# Fitting a helical minibinder to an OmpA-like domain

A protein surface that mixes hydrocarbon with polar groups poses a chemical problem. Covering the hydrocarbon is favorable, but any polar group buried along the way loses its water and needs a new partner. Our target, an OmpA-like domain-containing protein from Oceanospirillales, presents such a surface to a 66-residue minibinder. All structures and binding changes here are computed predictions, not laboratory measurements.

Target sequence: MLYRFVFVSLLLTGVSSPLCAGPSLLYAGGPENTRWDISGSVFGCRFEQAIPGYGKAVFYQQAGEPVLFRLEADRNMMAASNAQVSIAAAPWQPAARSEPLGNAKVTTGIPNLELDARRSNQFLHALLEGRWPTIAQETWYDQGRSVQVQVSAVQFKDYYPDYVACISQLLPLNYDQVGRSRVLFGTGEESLDKEDTDLLDQVVFYINHDPRIFAVYLDGHSDNIGRRYDNRQTSKQRVEAVERYLILKGIDPEMITTRFHGSRYPVADNSTPEGRAENRRVTIRLEMREDMPIPDDLLFKLPTAQLSEDSRTTVNR

Starting binder: SRERSRRLAEALERLYRKALIFGGGNPAVIEQFRLPARFALENDPDFDPEEIAVIRRIEEAVERLR

Here is the predicted structure of the unmutated complex.
């Protein structure tokens, strides 16, 4: 009861706070210390700005995925909560209304905030316009005071081409997209159609562009219709059709291990036509060497830094 | 500079080719081109006419696919 009266009184006195320059905590870069760094490979790009006293703002883009904006605090400075997401005008421009972008969850981990792709792209667009993405949290113990983190738009156009250069070399697919695939078959079918070969072409593409892939496991399956011996033979023919196609497309036969199981391992209900369709499959699993470093020729090389070093000796190349 | 402009045009062409092969009507893939193409046309006077034509085709394709 006394606790509630204290908070109500503080809220009433807080009405004057919007006009007081203040005790609000603000973390942002300025004209002299805003820098963007780019790093990555054909598998992903990381484009980051250090935010003095706080940590980093990060745009992360994995091959085959949309960009995601993240905050990475050096210390876990924000409590788990909901933050307000907005886009503010630059600090030196006439007062304009912030563009609200709703809320986002703040966690105690790293990253302590991650936005969806749509709002992450809105942040990139805002930075290109000289507007400052802003994350604000109001805490119950801070008497309504905001803790604000801003992404400085200072000189963003000078760094953005480095981001474009990195994302331009990304593969169109990633391991999570193709590392576990399946080819579906019609009743009694053992041949590949166009949809099957389109999927397998993506798998072949990825194997040929990721030298960390060292093995391909194919497992053939059937539904439960018919005799056990016939189901086993059907599953064998299905896996062999996939294997032949991968070899035709240039996959080393020594990378491929095949198994066939008949109807022994259903993934869906065999009593329905839909479940049987899911069971008539070949599964494809790619194994990756987790301990292999990314080869140097797959790393992103920063063109701006390369150009700066070369400008001492070569210009207008 | 001219070399920076050439590299940006080549980067945008690579992005566009990936969208044609793998992106189809995927909005997330299409969105990747819109900001880079718009930035290039608005902020880089050093493109030659062929490079401008490539970048404009990219921008037009993005608008059609949305």
């Amino acid at each position: 009861m006394l606790y509630r009266f204290v908070f109500v009184s503080l809220l009433l006195t807080g009405v004057s706070s919007p006009l007081c320059a203040g005790p609000s905590l603000l973390y942002a870069g300025g004209p002299e210390n805003t820098r963007w760094d780019i790093s990555g490979s054909v598998f992903g790009c990381r484009f980051e700005q250090a935010i003095p006293g706080y940590g980093k703002a990060v745009f992360y883009q994995q091959a085959g995925e949309p960009v995601l904006f993240r905050l990475e605090a050096d210390r876990n400075m924000m409590a788990a909560s909901n933050a307000q997401v907005s886009i503010a005008a630059a600090p030196w421009q006439p007062a304009a209304r912030s563009e609200p972008l709703g809320n986002a969850k703040v966690t105690t981990g790293i990253p302590n905030l991650e936005l969806d792709a749509r709002r992450s792209n809105q942040f990139l667009h805002a930075l290109l316009e000289g507007r400052w993405p802003t994350i604000a949290q109001e805490t119950w113990y801070d008497q309504g005071r905001s803790v604000q983190v801003q992404v400085s738009a200072v000189q963003f156009k000078d760094y953005y081409p480095d981001y474009v250069a990195c994302i331009s070399q990304l593969l169109p697919l990633n391991y999570d997209q193709v590392g576990r695939s399946r080819v579906l078959f019609g009743t009694g079918e053992e041949s590949l159609d166009k949809e099957d070969t389109d999927l397998l072409d993506q798998v072949v593409f990825y194997i040929n562009h990721d030298p960390r892939i060292f093995a391909v496991y194919l497992d053939g399956h059937s539904d439960n219709i018919g005799r056990r011996y016939d189901n086993r033979q059907t599953s064998k023919q299905r896996v062999e059709a996939v294997e032949r196609y991968l070899i035709l497309k240039g996959i080393d036969p020594e990378m491929i291990t095949t198994r066939f199981h008949g109807s022994r391992y259903p993934v869906a209900d065999n009593s329905t036509p839909e479940g049987r369709a899911e069971n008539r499959r070949v599964t494809i699993r790619l194994e990756m060497r987790e301990d292999m470093p990314i080869p140097d020729d797959l790393l992103f090389k920063l063109p701006t830094a390369q150009l700066s070093e070369d400008s001492r000796t070569t210009v207008n190349r | 500079s001219r070399e920076r402009s050439r590299r940006l045009a080549e980067a945008l062409e690579r992005l566009y080719r990936k969208a044609l092969i793998f992106g189809g009507g995927n909005p997330a893939v299409i969105e990747q081109f819109r900001l880079p193409a718009r930035f290039a046309l608005e902020n880089d006077p050093d493109f030659d006419p062929e490079e401008i034509a490539v970048i404009r085709r990219i921008e037009e394709a993005v608008e059609r696919l949305r």

Replacements are always made in the binder, on the best design so far.

## Design 1

Glutamate 3 and lysine 18 change to glutamine, alanine 28 to leucine, and arginine 38 to serine. Lys18 hydrogen-bonds to the backbone of target Ser168 and Leu170, and Arg38 to target His125. The others lack steady contacts.

Introduced into the starting binder, these replacements produce a predicted loss in binding and are dropped. No reliable pose emerges, though lost hydrogen bonds may contribute.

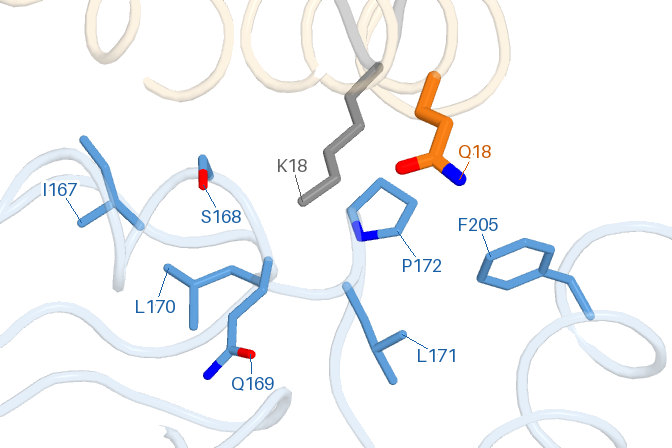
Lysine 18 to glutamine near target Ser168 and Leu170, with the old side chain gray, the new one orange and target residues blue. In every panel, a dashed line is a polar contact in that particular model; the text follows the consensus of the predictions, so the two can differ.

## Design 2

Glutamate 3 changes to alanine, lysine 18 to histidine, glutamate 31 to glycine, and arginine 38 to lysine. Lys18 and Arg38 make the bonds just described, and Glu31 rests against target Asn121.

Predicted binding after these replacements is weaker, so the starting binder stays. The pose is uncertain. Altered hydrogen bonds could be responsible, as could glycine loosening helix 2.

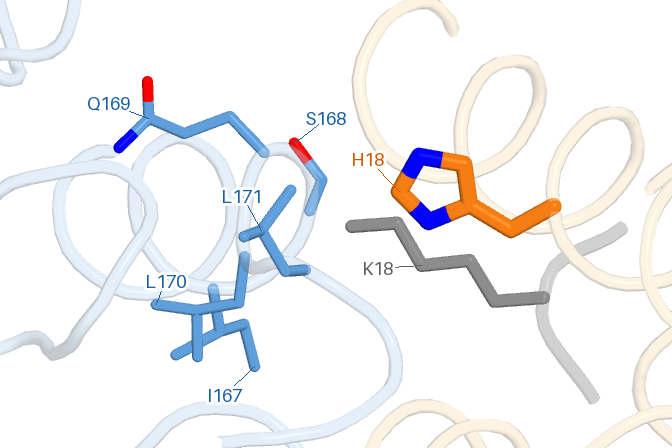
Lysine 18 to histidine near target Ile167, Ser168 and Leu170.

## Design 3

Glycine 23, a loop residue without steady target contact, changes to histidine.

The predicted binding outlook is positive, and His23 is carried forward. It only grazes target Pro172, so contacts hardly explain the gain.

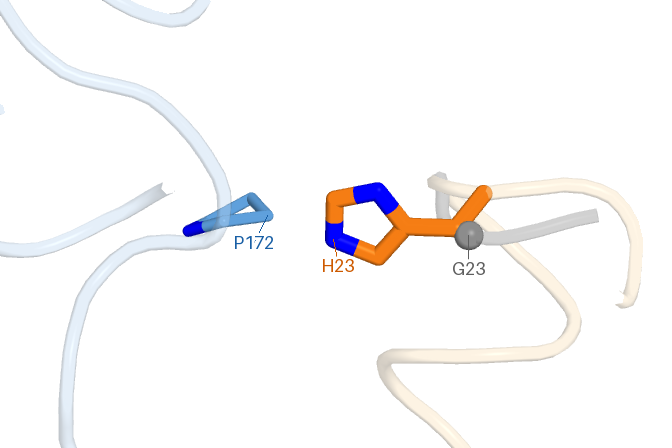
Glycine 23 to histidine beside target Pro172.

## Design 4

Arginine 2 changes to phenylalanine, alanine 11 to isoleucine, and phenylalanine 39 to valine. Arg2 has no steady partner, Ala11 skims target Val164, Ala165 and Ser168, and Phe39 lies against target Leu128, Lys157, Tyr160 and Pro161.

Relative to the best design so far, predicted affinity decreases sharply, and the set is discarded. No dependable pose results. Valine may be too small to replace the ring, or isoleucine may crowd the target.

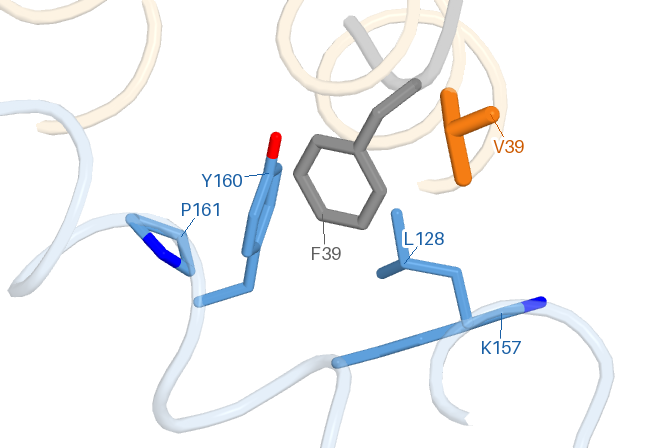
Phenylalanine 39 to valine, laid onto the earlier pose, with target Leu128, Lys157, Tyr160 and Pro161.

## Design 5

Serine 1 changes to aspartate, arginine 7 to threonine, and leucine 15 to lysine. Ser1 makes no steady contact, Arg7 meets target Pro303, and Leu15 covers target Ile167 and Ser168.

This variant's modelled affinity sinks far below the best design so far, which stands. Its placement is unresolved, but burying lysine's charge against isoleucine would plausibly be costly.

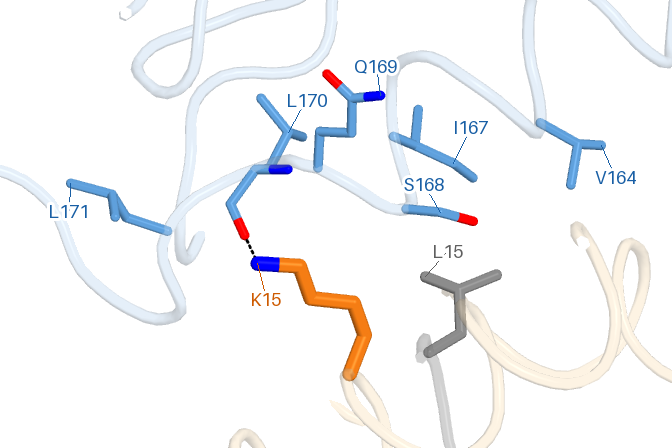
Leucine 15 to lysine near target Val164, Ile167 and Ser168.

## Design 6

Alanine 28 changes to aspartate, glutamine 32 to glutamate, proline 36 to isoleucine, and proline 45 to glutamate. In helix 2, Gln32 hydrogen-bonds to target Gln61 and Pro36 touches target Val164. The others have no steady partners.

For this variant, predicted affinity improves, and all four replacements are kept. Asp28 meets target Pro66 and Ala117 and makes a backbone hydrogen bond with target Asn121. Glu32 bonds to target Gln61 and Tyr163, Ile36 spans target Tyr160 and Val164, and Glu45 remains unengaged. Exchanging proline for isoleucine may steady the helix while covering more nonpolar surface, but no replacement can be credited individually.

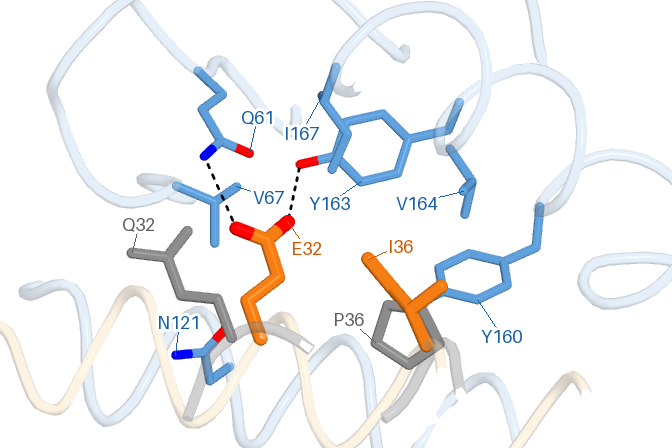
Glutamine 32 to glutamate and proline 36 to isoleucine, with target Gln61, Tyr160, Tyr163 and Val164.

## Design 7

Arginine 7 and leucine 15 change to isoleucine, phenylalanine 22 to methionine, and leucine 35 to tryptophan. Their respective target partners are Pro303; Ile167 and Ser168; Pro172 and Leu173; and Asn121 and His125.

Together they produce a large loss in predicted binding and are dropped. Trp35 gains a hydrogen bond to target His125, but positions 15, 22 and 35 lose target Ile167, Leu173 and Asn121, respectively. Shape therefore seems to matter alongside hydrophobicity.

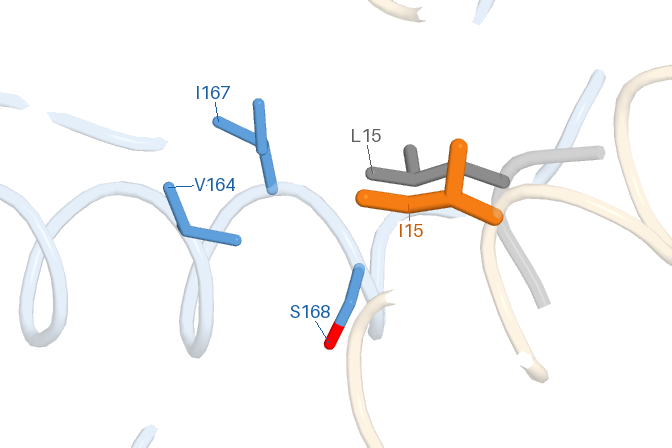
Leucine 15 to isoleucine near target Val164, Ile167 and Ser168.

## Design 8

Valine 29, which rests on target Pro66 from helix 2, changes to isoleucine.

Computed binding after this replacement is stronger, and Ile29 is kept. It reaches target Glu65 as well as Pro66, so the extra carbon probably fits this loop better, although binder His23 loses contact with target Gly64.

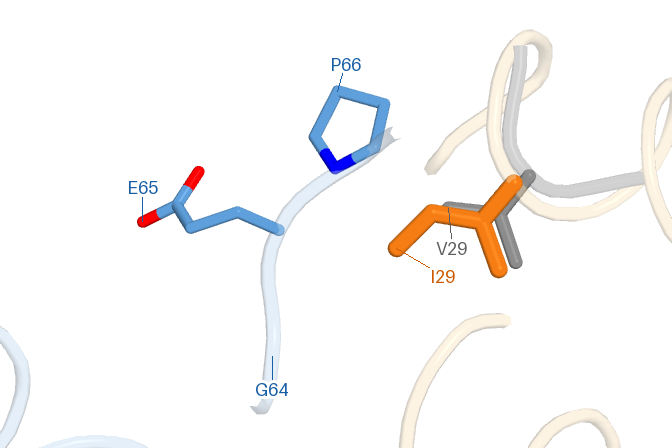
Valine 29 to isoleucine beside target Gly64, Glu65 and Pro66.

## Design 9

Leucine 8 changes to histidine, phenylalanine 22 to glutamine, and isoleucine 36 to leucine. Leu8 and Ile36 share target Val164, Ile36 also meets target Tyr160, and Phe22 covers target Pro172.

The predicted outlook is strongly negative, and nothing is retained. Without a trustworthy pose, we can only suspect that histidine and glutamine are too polar for these partners.

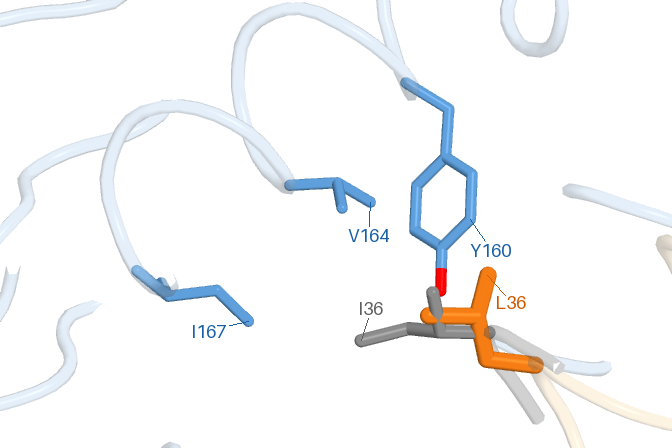
Isoleucine 36 to leucine, overlaid on the earlier pose, with target Tyr160, Val164 and Ile167.

## Design 10

Phenylalanine 22, lying against target Pro172 from helix 1, changes to tyrosine.

Predicted affinity is roughly maintained, so Phe22 stays. Tyrosine touches target Pro172 and Leu173, suggesting that the shared ring does the work and the hydroxyl is tolerated.

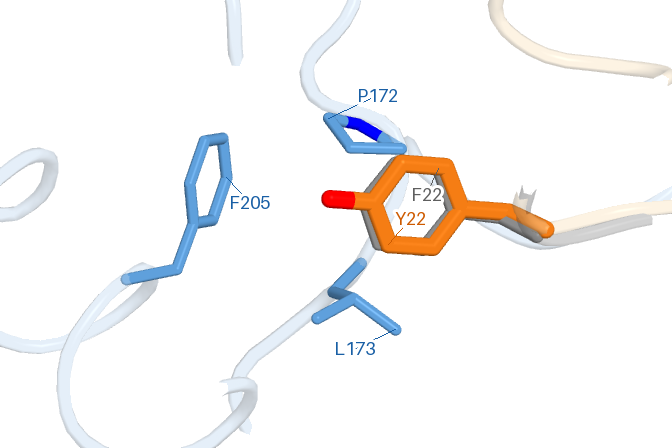
Phenylalanine 22 to tyrosine near target Pro172, Leu173 and Phe205.

## Design 11

Phenylalanine 39 changes to leucine. Its ring, on helix 2, contacts target Leu128, Lys157, Tyr160 and Pro161.

This variant's expected affinity falls below the best design so far, and Phe39 stays. Of those target partners, leucine keeps only Leu128. The patch apparently needs a broad side chain, consistent with the valine in design 4.

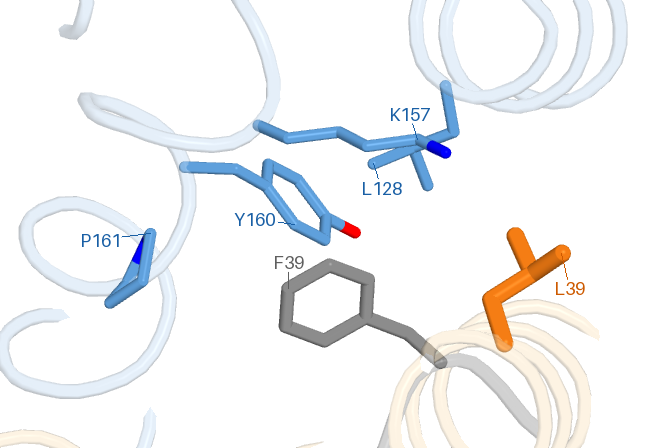
Phenylalanine 39 to leucine among target Leu128, Lys157, Tyr160 and Pro161.

## Design 12

Leucine 8 changes to alanine, lysine 18 to leucine, and isoleucine 29 to tyrosine. Leu8 touches target Val164, Lys18 now bonds to the backbone of target Ile167, Ser168 and Leu170, and Ile29 meets target Glu65 and Pro66.

Predicted affinity declines steeply, and the set is rejected. The binder cannot be placed reliably. Leucine's side chain cannot donate hydrogen bonds, which is one possible cause, and the size changes at positions 8 and 29 are others.

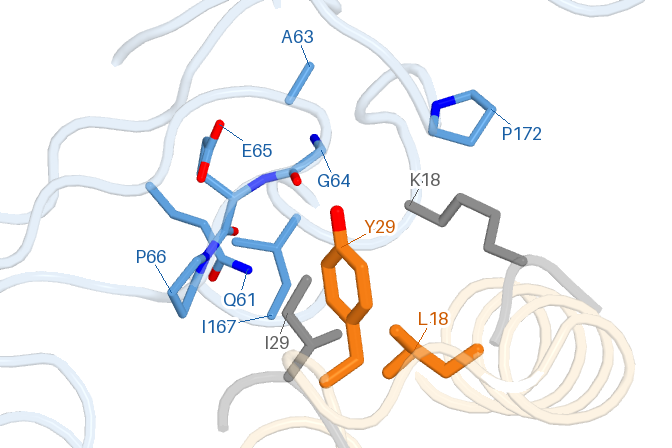
Lysine 18 to leucine and isoleucine 29 to tyrosine, laid onto the earlier pose, with target Glu65, Pro66, Ile167 and Pro172.

## Design 13

Alanine 11, which brushes target Val164 and Ser168 from helix 1, changes to methionine.

This replacement produces a modelled loss in binding, so Ala11 stays. Methionine presses against target Val164, Ala165 and Ser168, but binder Leu8 leaves target Val164, and binder His23 loses a hydrogen bond to the backbone of target Pro172. The added bulk may wedge the surfaces apart.

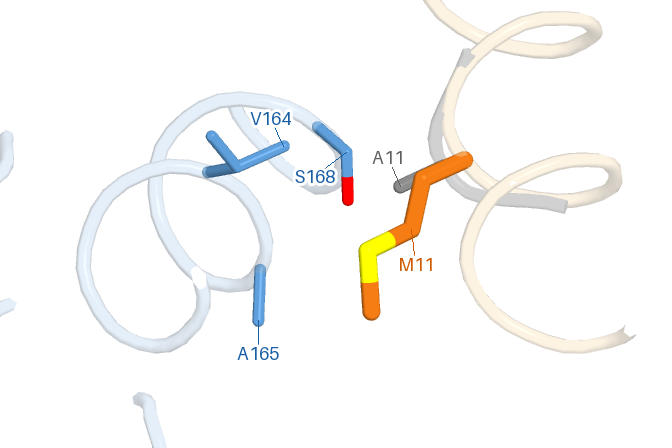
Alanine 11 to methionine facing target Val164, Ala165 and Ser168.

## Design 14

Lysine 18 changes to histidine, glutamate 32 to glutamine, and glutamate 59 to leucine. Lys18 bonds to the target backbone and Glu32 to target Gln61 and Tyr163, while Glu59 has no steady contact.

Predicted binding is weaker, and the set is dropped. Gln32 preserves its position's hydrogen bonds, whereas His18 merely rests on target Pro172. Losing lysine's backbone bonds is the likeliest cause.

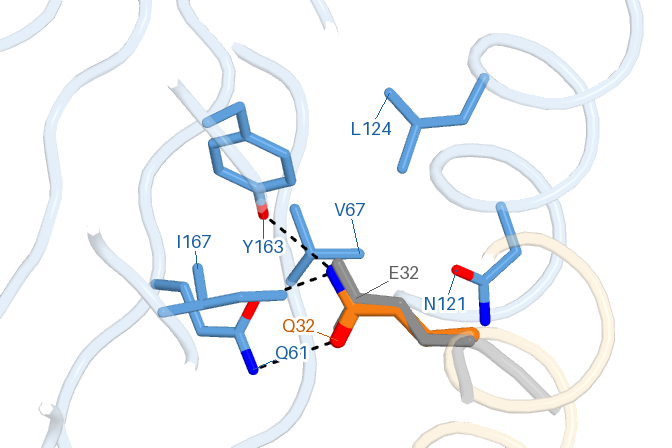
Glutamate 32 to glutamine near target Gln61, Val67, Tyr163 and Ile167.

## Design 15

Asparagine 26, a loop residue in glancing contact with target Pro66, changes to leucine.

The computed binding outlook is strongly negative, so Asn26 stays. Leucine just skims target Gly64, and contacts do not explain the loss. Asparagine may support a turn that leucine adopts poorly.

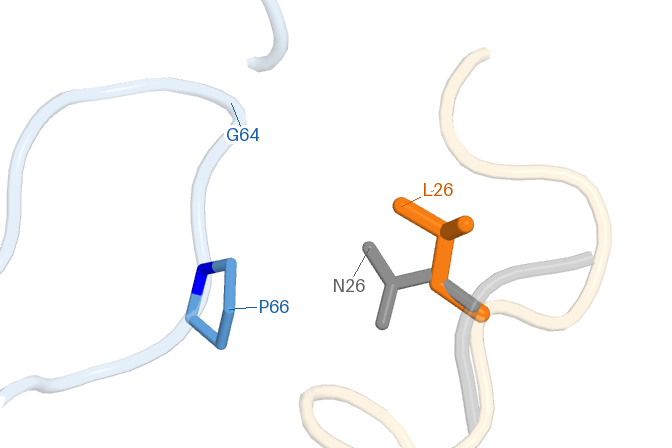
Asparagine 26 to leucine near target Gly64 and Pro66.

## Design 16

Phenylalanine 22 changes to tyrosine, glutamate 32 to glutamine, and isoleucine 58 to methionine. Phe22 covers target Pro172, Glu32 bonds to target Gln61 and Tyr163, and Ile58 sits in helix 3 without steady contact.

Against the best design so far, predicted affinity increases, and all three are kept. Tyr22 adds target Leu173, Gln32 keeps the hydrogen bonds while shifting from target Val67 to Ile167, and Met58 stays unengaged. Tyrosine alone is neutral, so the gain presumably involves the other replacements or the combination.

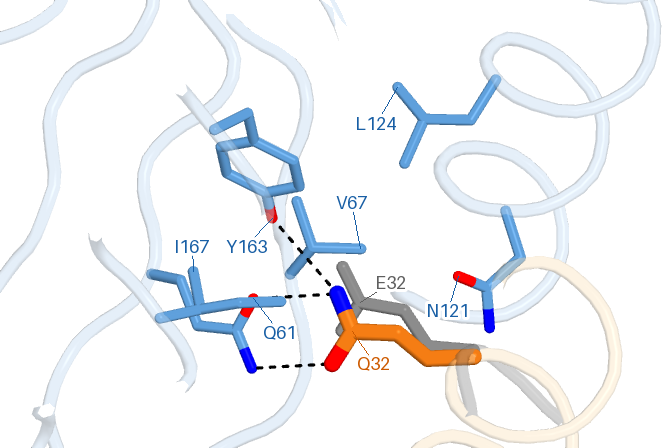
Glutamate 32 to glutamine among target Gln61, Val67, Tyr163 and Ile167.

## What this target wants

Design 16 is the best overall, with predicted binding far better than the start. It carries Tyr22, His23, Asp28, Ile29, Ile36, Glu45 and Met58, with Gln32 restored.

Final binder: SRERSRRLAEALERLYRKALIYHGGNPDIIEQFRLIARFALENDEDFDPEEIAVIRRMEEAVERLR

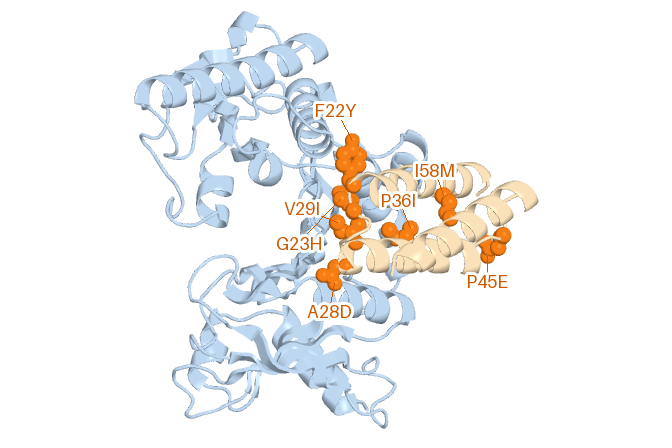
The final complex, with the target pale blue, the binder pale orange and side chains that differ from the start as orange spheres.

The predictions favor nonpolar binder side chains along the target helix bearing Tyr160, Val164 and Ile167: leucines at 8 and 15, isoleucine at 36 and a broad ring at 39. Against the target's loop prolines, they favor an aromatic residue at binder position 22, histidine at 23 and isoleucine at 29. Polar groups find partners too, with binder Lys18 bonding to the target backbone, Gln32 to target Gln61 and Tyr163, and Asp28 making a backbone bond with target Asn121. Single replacements support the preferences at 23, 29 and 39, while the rest lean mainly on contacts and grouped changes.

The predictions disfavor bulk at binder position 11, leucine at 26 and a smaller side chain at 39. Less directly, they argue against removing Lys18 or putting polar side chains at 8 and 15.